# Side-chain choices in a nanobody against CutA

The target is the divalent-cation tolerance protein CutA from Bdelloidea: MSNNISSEYSACITTVSTDEIARKLARSLVESHLAACVNIIPNVQSIYEWKSKIHEDNEIILMIKTRHEYVPQLIEFVKKNHPYEIPELIELPIKNGNLDYLKWIDEIVKQKSST

The starting binder is a nanobody, numbered sequentially like the target: DVQLVESGGGLVQAGGSLRVSCAASGRTSDLGSMGWFRQAPGKEREFVAAISLDRGKTYYADSVKGRFTISRDSAKNTVYLQMNSLKPEDTAVYYCAAGDESRPSLVVYESDVDYWGQGTQVTVSS

Computed backbone of the complex, before any changes:
């Protein structure tokens, strides 16, 4: 049995079309303690197929840092608060990192379960 | 071409309820989402609610969450906005909006809207 300490943390990716939605979603995720940090990465060129047509759009990536255990709730939150028909949300497990930073993630997101 | 016709507007007291509807006709098979915007006197038109015609996903402005419900009929040509707990601030002309199915976003911004209705007046008296 391996202990996957790095698998306890994740960087999740979603993509939005505007700065307004990016900032609103990012702020909501941090304020609700579903994420400790959200990076907003602008000027992303997306090429994809939708309804039998190839699209090329300028988009914005949100990189969301949190614990793996909150990813199901994060997925539902993003689905509910994202204007796309089928919004992207994928989980990238954090294999390794600065332990002080990872511990800080714990401190922020544990507030979600506080009473 | 697509035509959108709103109905159901009117005068209602604060705290009351009202249901507006929007019927789409014409080449409606090309539509992906429908929704509602509103414009109060002297203000810019603002987003209210949207629904995906295929999957039924909904999206609401913060100002109406929990009070308004958007829905669609089984034929996916008509959308409804049930407005509960109405406030004087909800007084506006309510415009039906529709977007082409090729758009990945619901009709949340005016730039996502391909077709507009003529609007229906909703007045909430205090």

The site centres on the target's loop from N81 to I86, flanked by strands and helices. The binder's CDR2 gathers around target E85 and N81 to P83. Its CDR3 pairs backbone to backbone with P83 and E85, and reaches Y48, H55 and the stretch from T18 to I21.

Nothing here has been made or tested, so all structures and binding effects are predictions. Each round alters the reference, the best design so far.

## Round 1

Are S102→Y and L106→G, both in CDR3, likely to strengthen binding? No, they probably weaken it greatly. In the reference, both residues hydrogen-bond through their backbones, S102 to target H55 and L106 to target P83. The variant has no dependable pose. Glycine may loosen the loop or tyrosine may crowd it, but the pairing hides which matters.

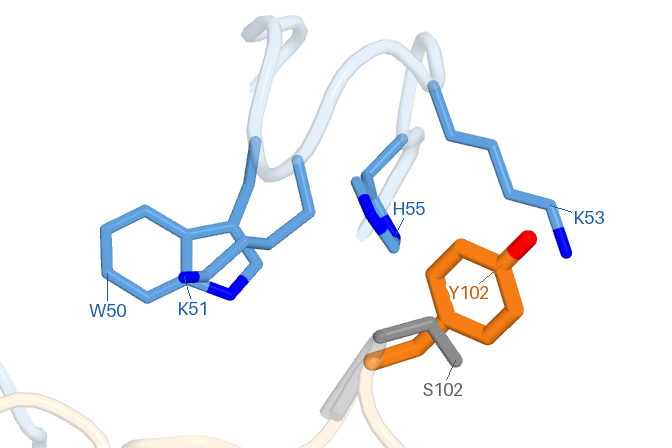
S102→Y, overlaid on the reference pose near target W50, K51, K53 and H55, with the old side chain gray, the new orange and the target blue. Dashes in these pictures mark polar contacts in a single prediction; the discussion ignores those that don't recur across predictions.

## Round 2

Are the CDR2 substitutions S52→D and Y59→M neutral for binding? No, they are predicted to be detrimental. Binder S52 donates a hydrogen bond to target E85, and binder Y59 lies against target N81, H82 and P83. The variant's placement is uncertain. Aspartate could repel E85, and methionine lacks a flat ring to rest on the loop.

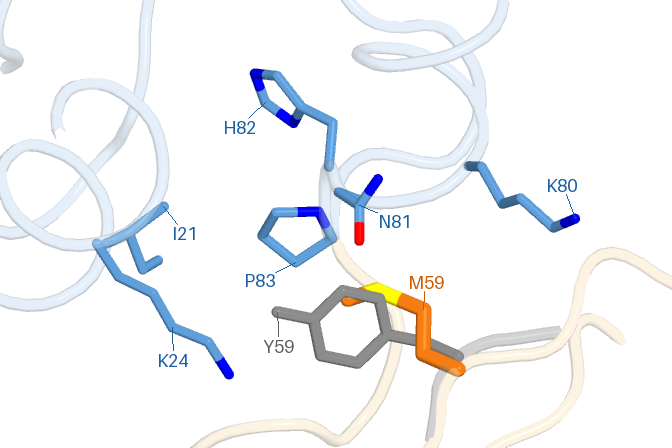
Y59→M beside target N81, H82 and P83.

## Round 3

Which label fits R103→L with P104→F in CDR3: beneficial, detrimental or neutral? Strongly detrimental, by prediction. R103 only grazes target W50, while P104 rests on target Y48 and pairs its backbone with E85. No reliable pose emerges. A bulky ring at 104 may disturb that pairing, though leucine could share the blame.

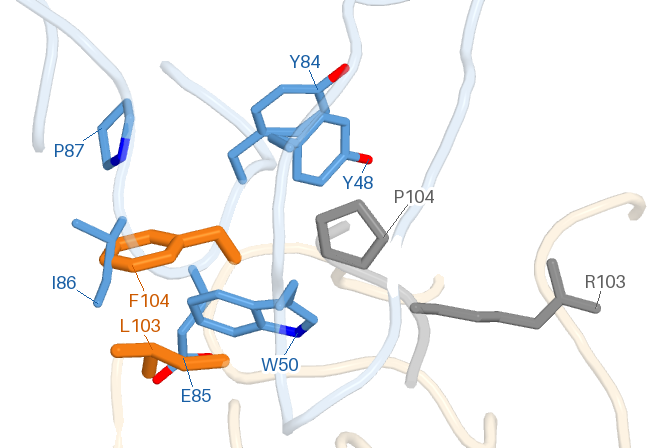
P104→F and R103→L, overlaid on the reference pose near target Y48, W50 and Y84.

## Round 4

Is the variant with S29→F and P104→R a stronger or weaker binder than the reference? It is predicted to be stronger, and becomes the new reference. Position 29, in CDR1, makes no lasting target contact with either residue.

R104 keeps proline's contact with target Y48 and backbone bond to E85, while adding packing on Y84 and salt bridges to target D57 and E59. Its long chain can lie along aromatic rings and deliver a positive charge to the acids. That makes it the likelier contributor, although the substitutions arrive together.

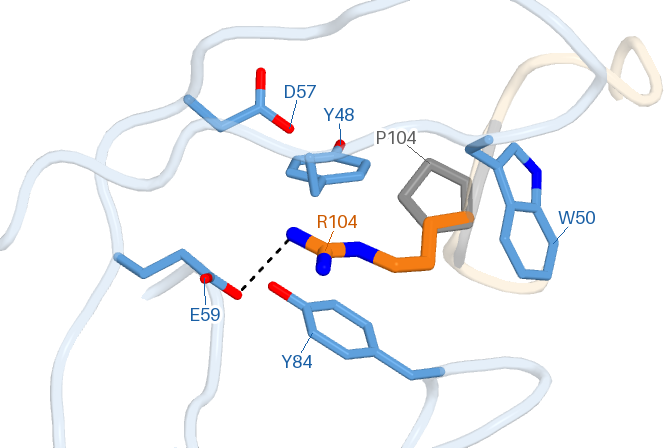
P104→R among target Y48, W50, D57, E59 and Y84.

## Round 5

Is L106→D likely to strengthen binding? No, it probably weakens it severely. The reference holds target P83 through the backbone of L106, yet changing just the side chain leaves no trustworthy pose. Leucine may help shape CDR3, and an acid near target E85 may be unwelcome.

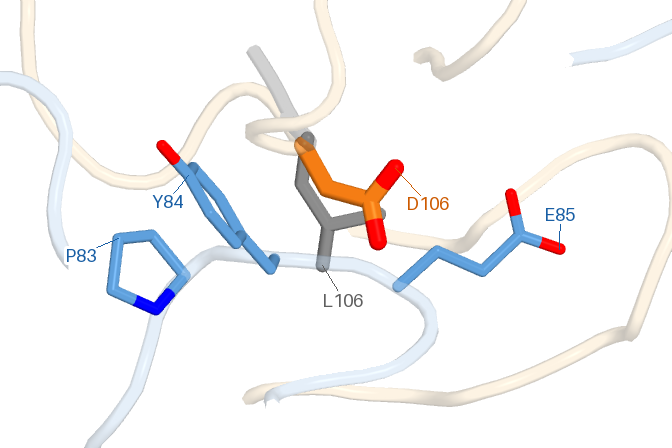
L106→D beside target P83, Y84 and E85.

## Round 6

Is R104→V with Y109→K a neutral change? No, it is computed to be detrimental. V104 keeps the backbone bond and packs against target Y48, W50 and Y84, but forms neither salt bridge. Y109, in CDR3, hydrogen-bonds to target T18 and E20 and covers I21, whereas lysine merely leans on T18. The backbone bond from binder E101 to target W50 also disappears. Losses at either position could explain the decline.

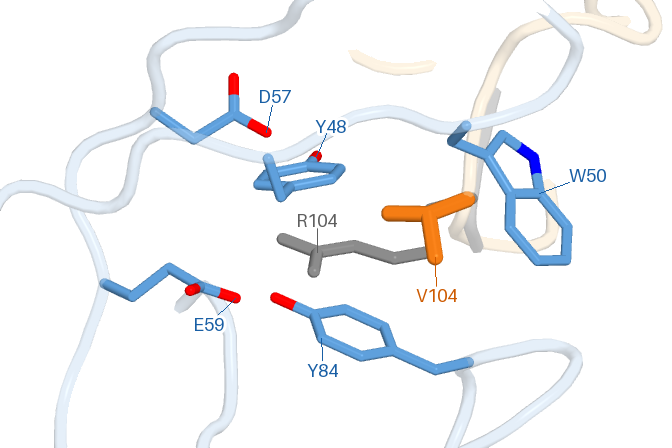
R104→V among target Y48, W50, D57, E59 and Y84.

## Round 7

Is L106→Y with Y109→K beneficial, detrimental or neutral? The prediction is detrimental. Without a credible pose, neither L106's backbone bond to target P83 nor Y109's hold on T18, E20 and I21 can be confirmed. Lysine fails to reproduce that hold in round 6, and a ring at 106 may add strain.

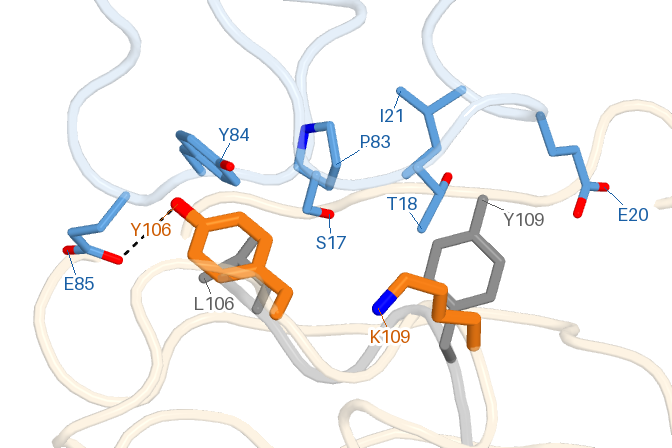
Y109→K and L106→Y near target T18, E20, I21 and P83.

## Round 8

Do Y59→V and R104→Y give a stronger or weaker binder? A much weaker one is expected, and its pose is unresolved. Valine is probably too short to cover target N81 to P83 as Y59 does, and tyrosine lacks the charge that R104 offers target D57 and E59.

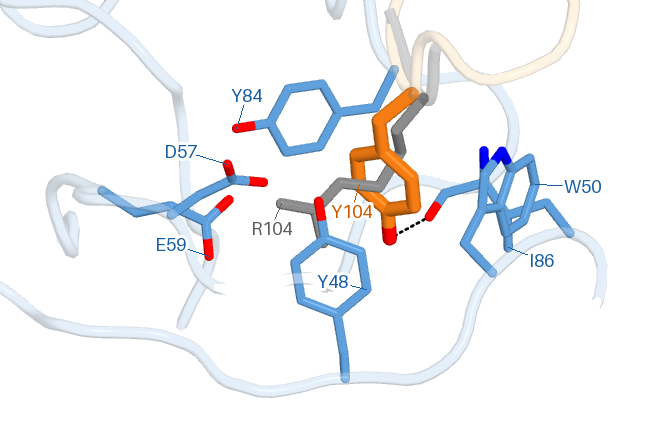
R104→Y near target Y48, D57, E59 and Y84.

## Round 9

Is R104→Y alone likely to strengthen binding? No, it probably weakens it, again with no settled pose. A ring might seem suited to target Y48 and Y84, but apparently cannot make up for arginine's salt bridges. The drop is smaller than in round 8, suggesting that Y59→V carries its own cost.

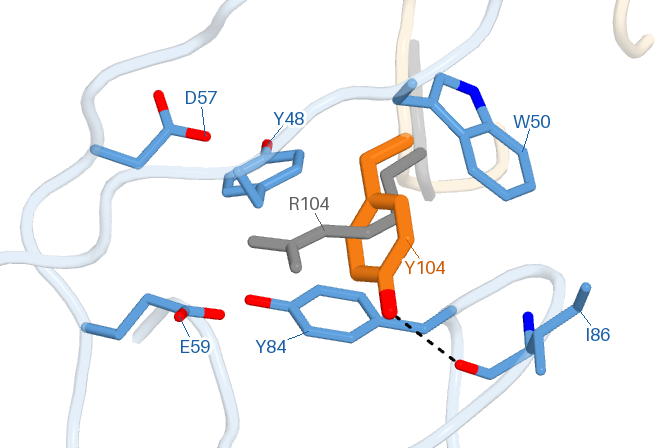
R104→Y with target Y48, W50, D57, E59 and Y84.

## Round 10

Is R104→W neutral for binding? No, it is modelled as highly detrimental, and the binder cannot be placed with confidence. Tryptophan has no charge for target D57 and E59, and its rigid bulk may fit poorly where arginine threads past Y48 and Y84.

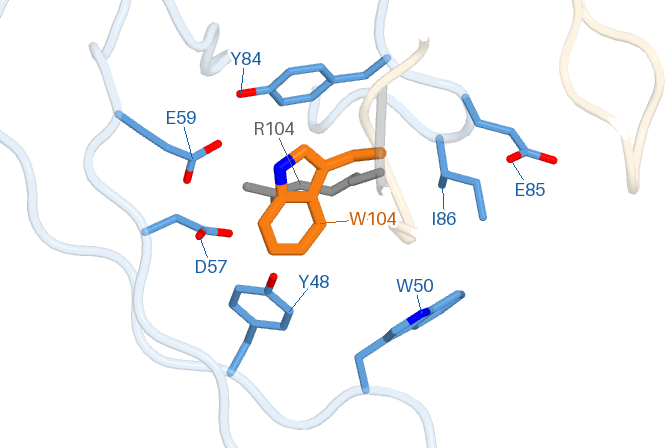
R104→W among target Y48, W50, D57, E59 and Y84.

## Round 11

Which describes R104→N with Y109→L: beneficial, detrimental or neutral? Detrimental, as computed. N104 keeps the backbone bond to target E85 and touches W50, but gives up Y48, Y84 and both salt bridges. L109 retains only packing on target T18, having no hydroxyl for hydrogen bonds. Binder E101 again loses its bond to W50. Both replacements seem to fall short, in unknown proportion.

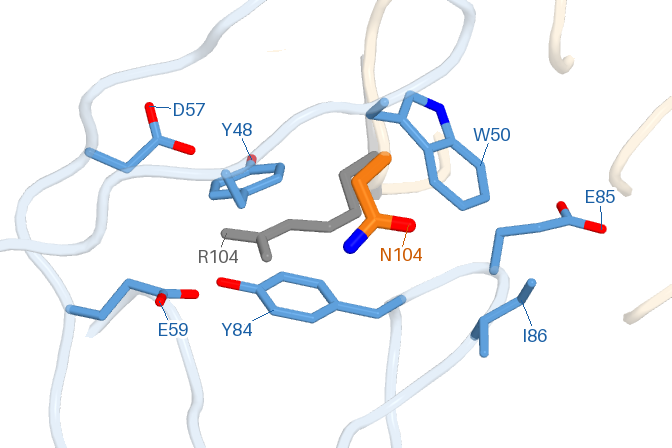
R104→N near target W50, D57, E59 and E85.

## Round 12

Is the variant with S52→G and R103→K stronger or weaker? Neither, it is predicted to be about on par, and the reference stays. Lysine brushes target W50 just as arginine does. Glycine drops the hydrogen bond to target E85, and binder R55 loses its salt bridge there. The contacts do not explain why this costs so little.

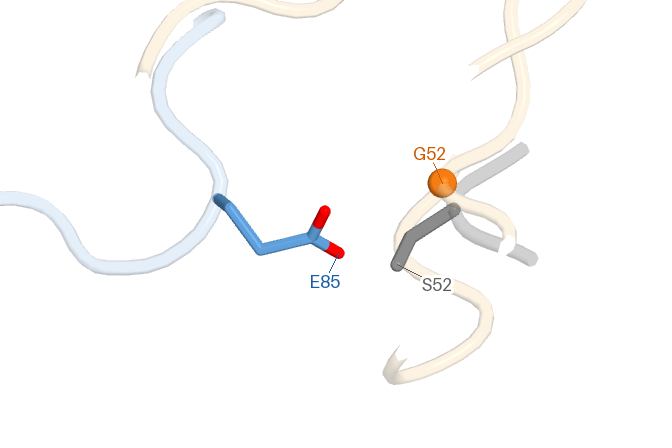
S52→G beside target E85.

## Round 13

Is L106→F likely to strengthen binding? No, it probably weakens it sharply. The pose that pairs L106's backbone with target P83 is no longer dependable. Since phenylalanine is also nonpolar, leucine's size and shape seem to matter, though a backbone contact alone cannot show why.

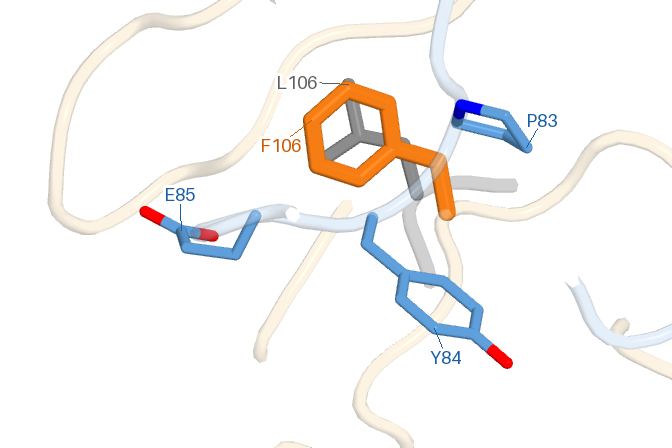
L106→F beside target P83, Y84 and E85.

## Round 14

Are Y59→F and R104→L neutral together? No, the predicted harm is large, and no clear pose remains. Phenylalanine preserves the ring that lies on target N81 to P83, removing only a hydroxyl. Leucine removes the charge facing target D57 and E59, making it the more plausible cause, though neither is isolated.

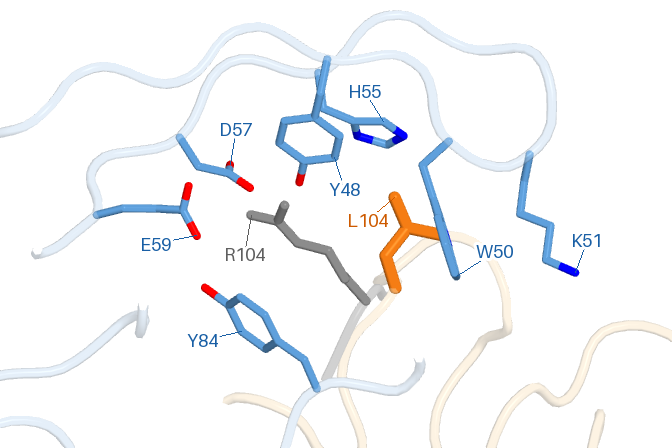
R104→L, overlaid on the reference pose near target Y48, D57, E59 and Y84.

## Round 15

Is D54→E with S105→T beneficial, detrimental or neutral? It is predicted to be beneficial, and both are carried forward. Position 54, in CDR2, has no consistent target contact before or after. In the reference, S105 only packs against target Y84, and threonine adds a hydrogen bond to the backbone of P83.

Nearby, binder R104 gains packing on target W50 and L106 on E85, while R55 loses its packing on E85. Threonine's branch may steady CDR3, but the credit cannot be divided.

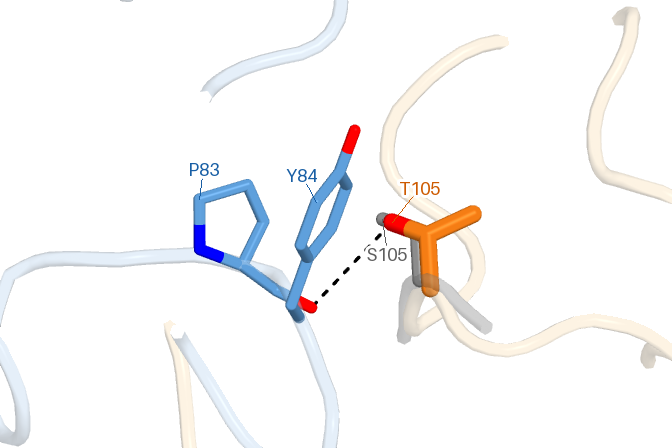
S105→T beside target P83 and Y84.

## Round 16

Does S102→Q make a stronger or weaker binder? Stronger, by prediction, so it joins the reference. Serine here only skims target W50 and H55. Glutamine hydrogen-bonds to H55 and the backbone of K51, and packs against K53 and H55. Its longer reach and amide tip plausibly bridge a gap that serine leaves open.

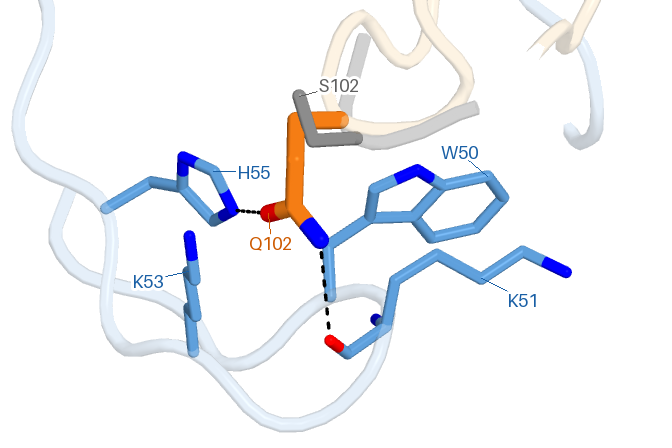
S102→Q among target W50, K51, K53 and H55.

## The resulting design

The best design overall is: DVQLVESGGGLVQAGGSLRVSCAASGRTFDLGSMGWFRQAPGKEREFVAAISLERGKTYYADSVKGRFTISRDSAKNTVYLQMNSLKPEDTAVYYCAAGDEQRRTLVVYESDVDYWGQGTQVTVSS

It carries S29→F, D54→E, S102→Q, P104→R and S105→T, and is predicted to bind far better than the start, with a confidently modelled interface. Here binder E54 forms a salt bridge with target K51, which also lies near the like-charged binder R55.

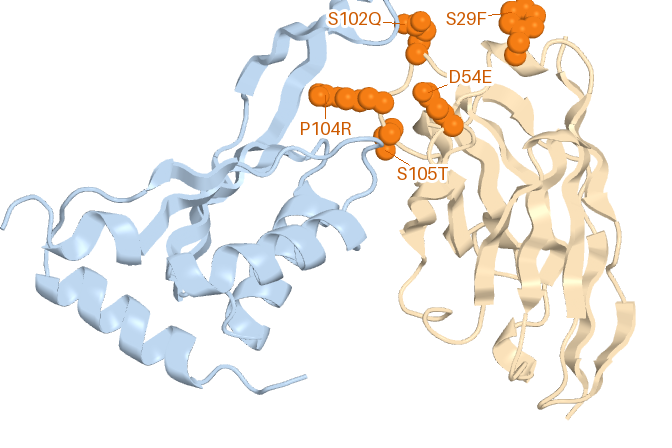
The final complex, with the target pale blue, the binder pale orange and side chains that differ from the start as orange spheres.

## What this target wants

The predictions favor a CDR3 whose backbone pairs with target P83 and E85. Binder position 104 does best with arginine, long enough to cross the aromatic residues and charged to meet target D57 and E59. Glutamine at 102 supplies polar reach toward target K51 and H55, and threonine at 105 offers a small hydroxyl-bearing side chain beside P83.

They also favor keeping leucine at 106 and tyrosines at 59 and 109, although those tyrosines are only ever replaced in paired substitutions. Binder R55 and K57 engage the target loop, and framework D62 and K65 meet target K24 and N81, but none is varied.

The changes to avoid, on these predictions, are uncharged replacements for R104, acidic or aromatic residues at 106, and possibly an acid at 52 facing target E85.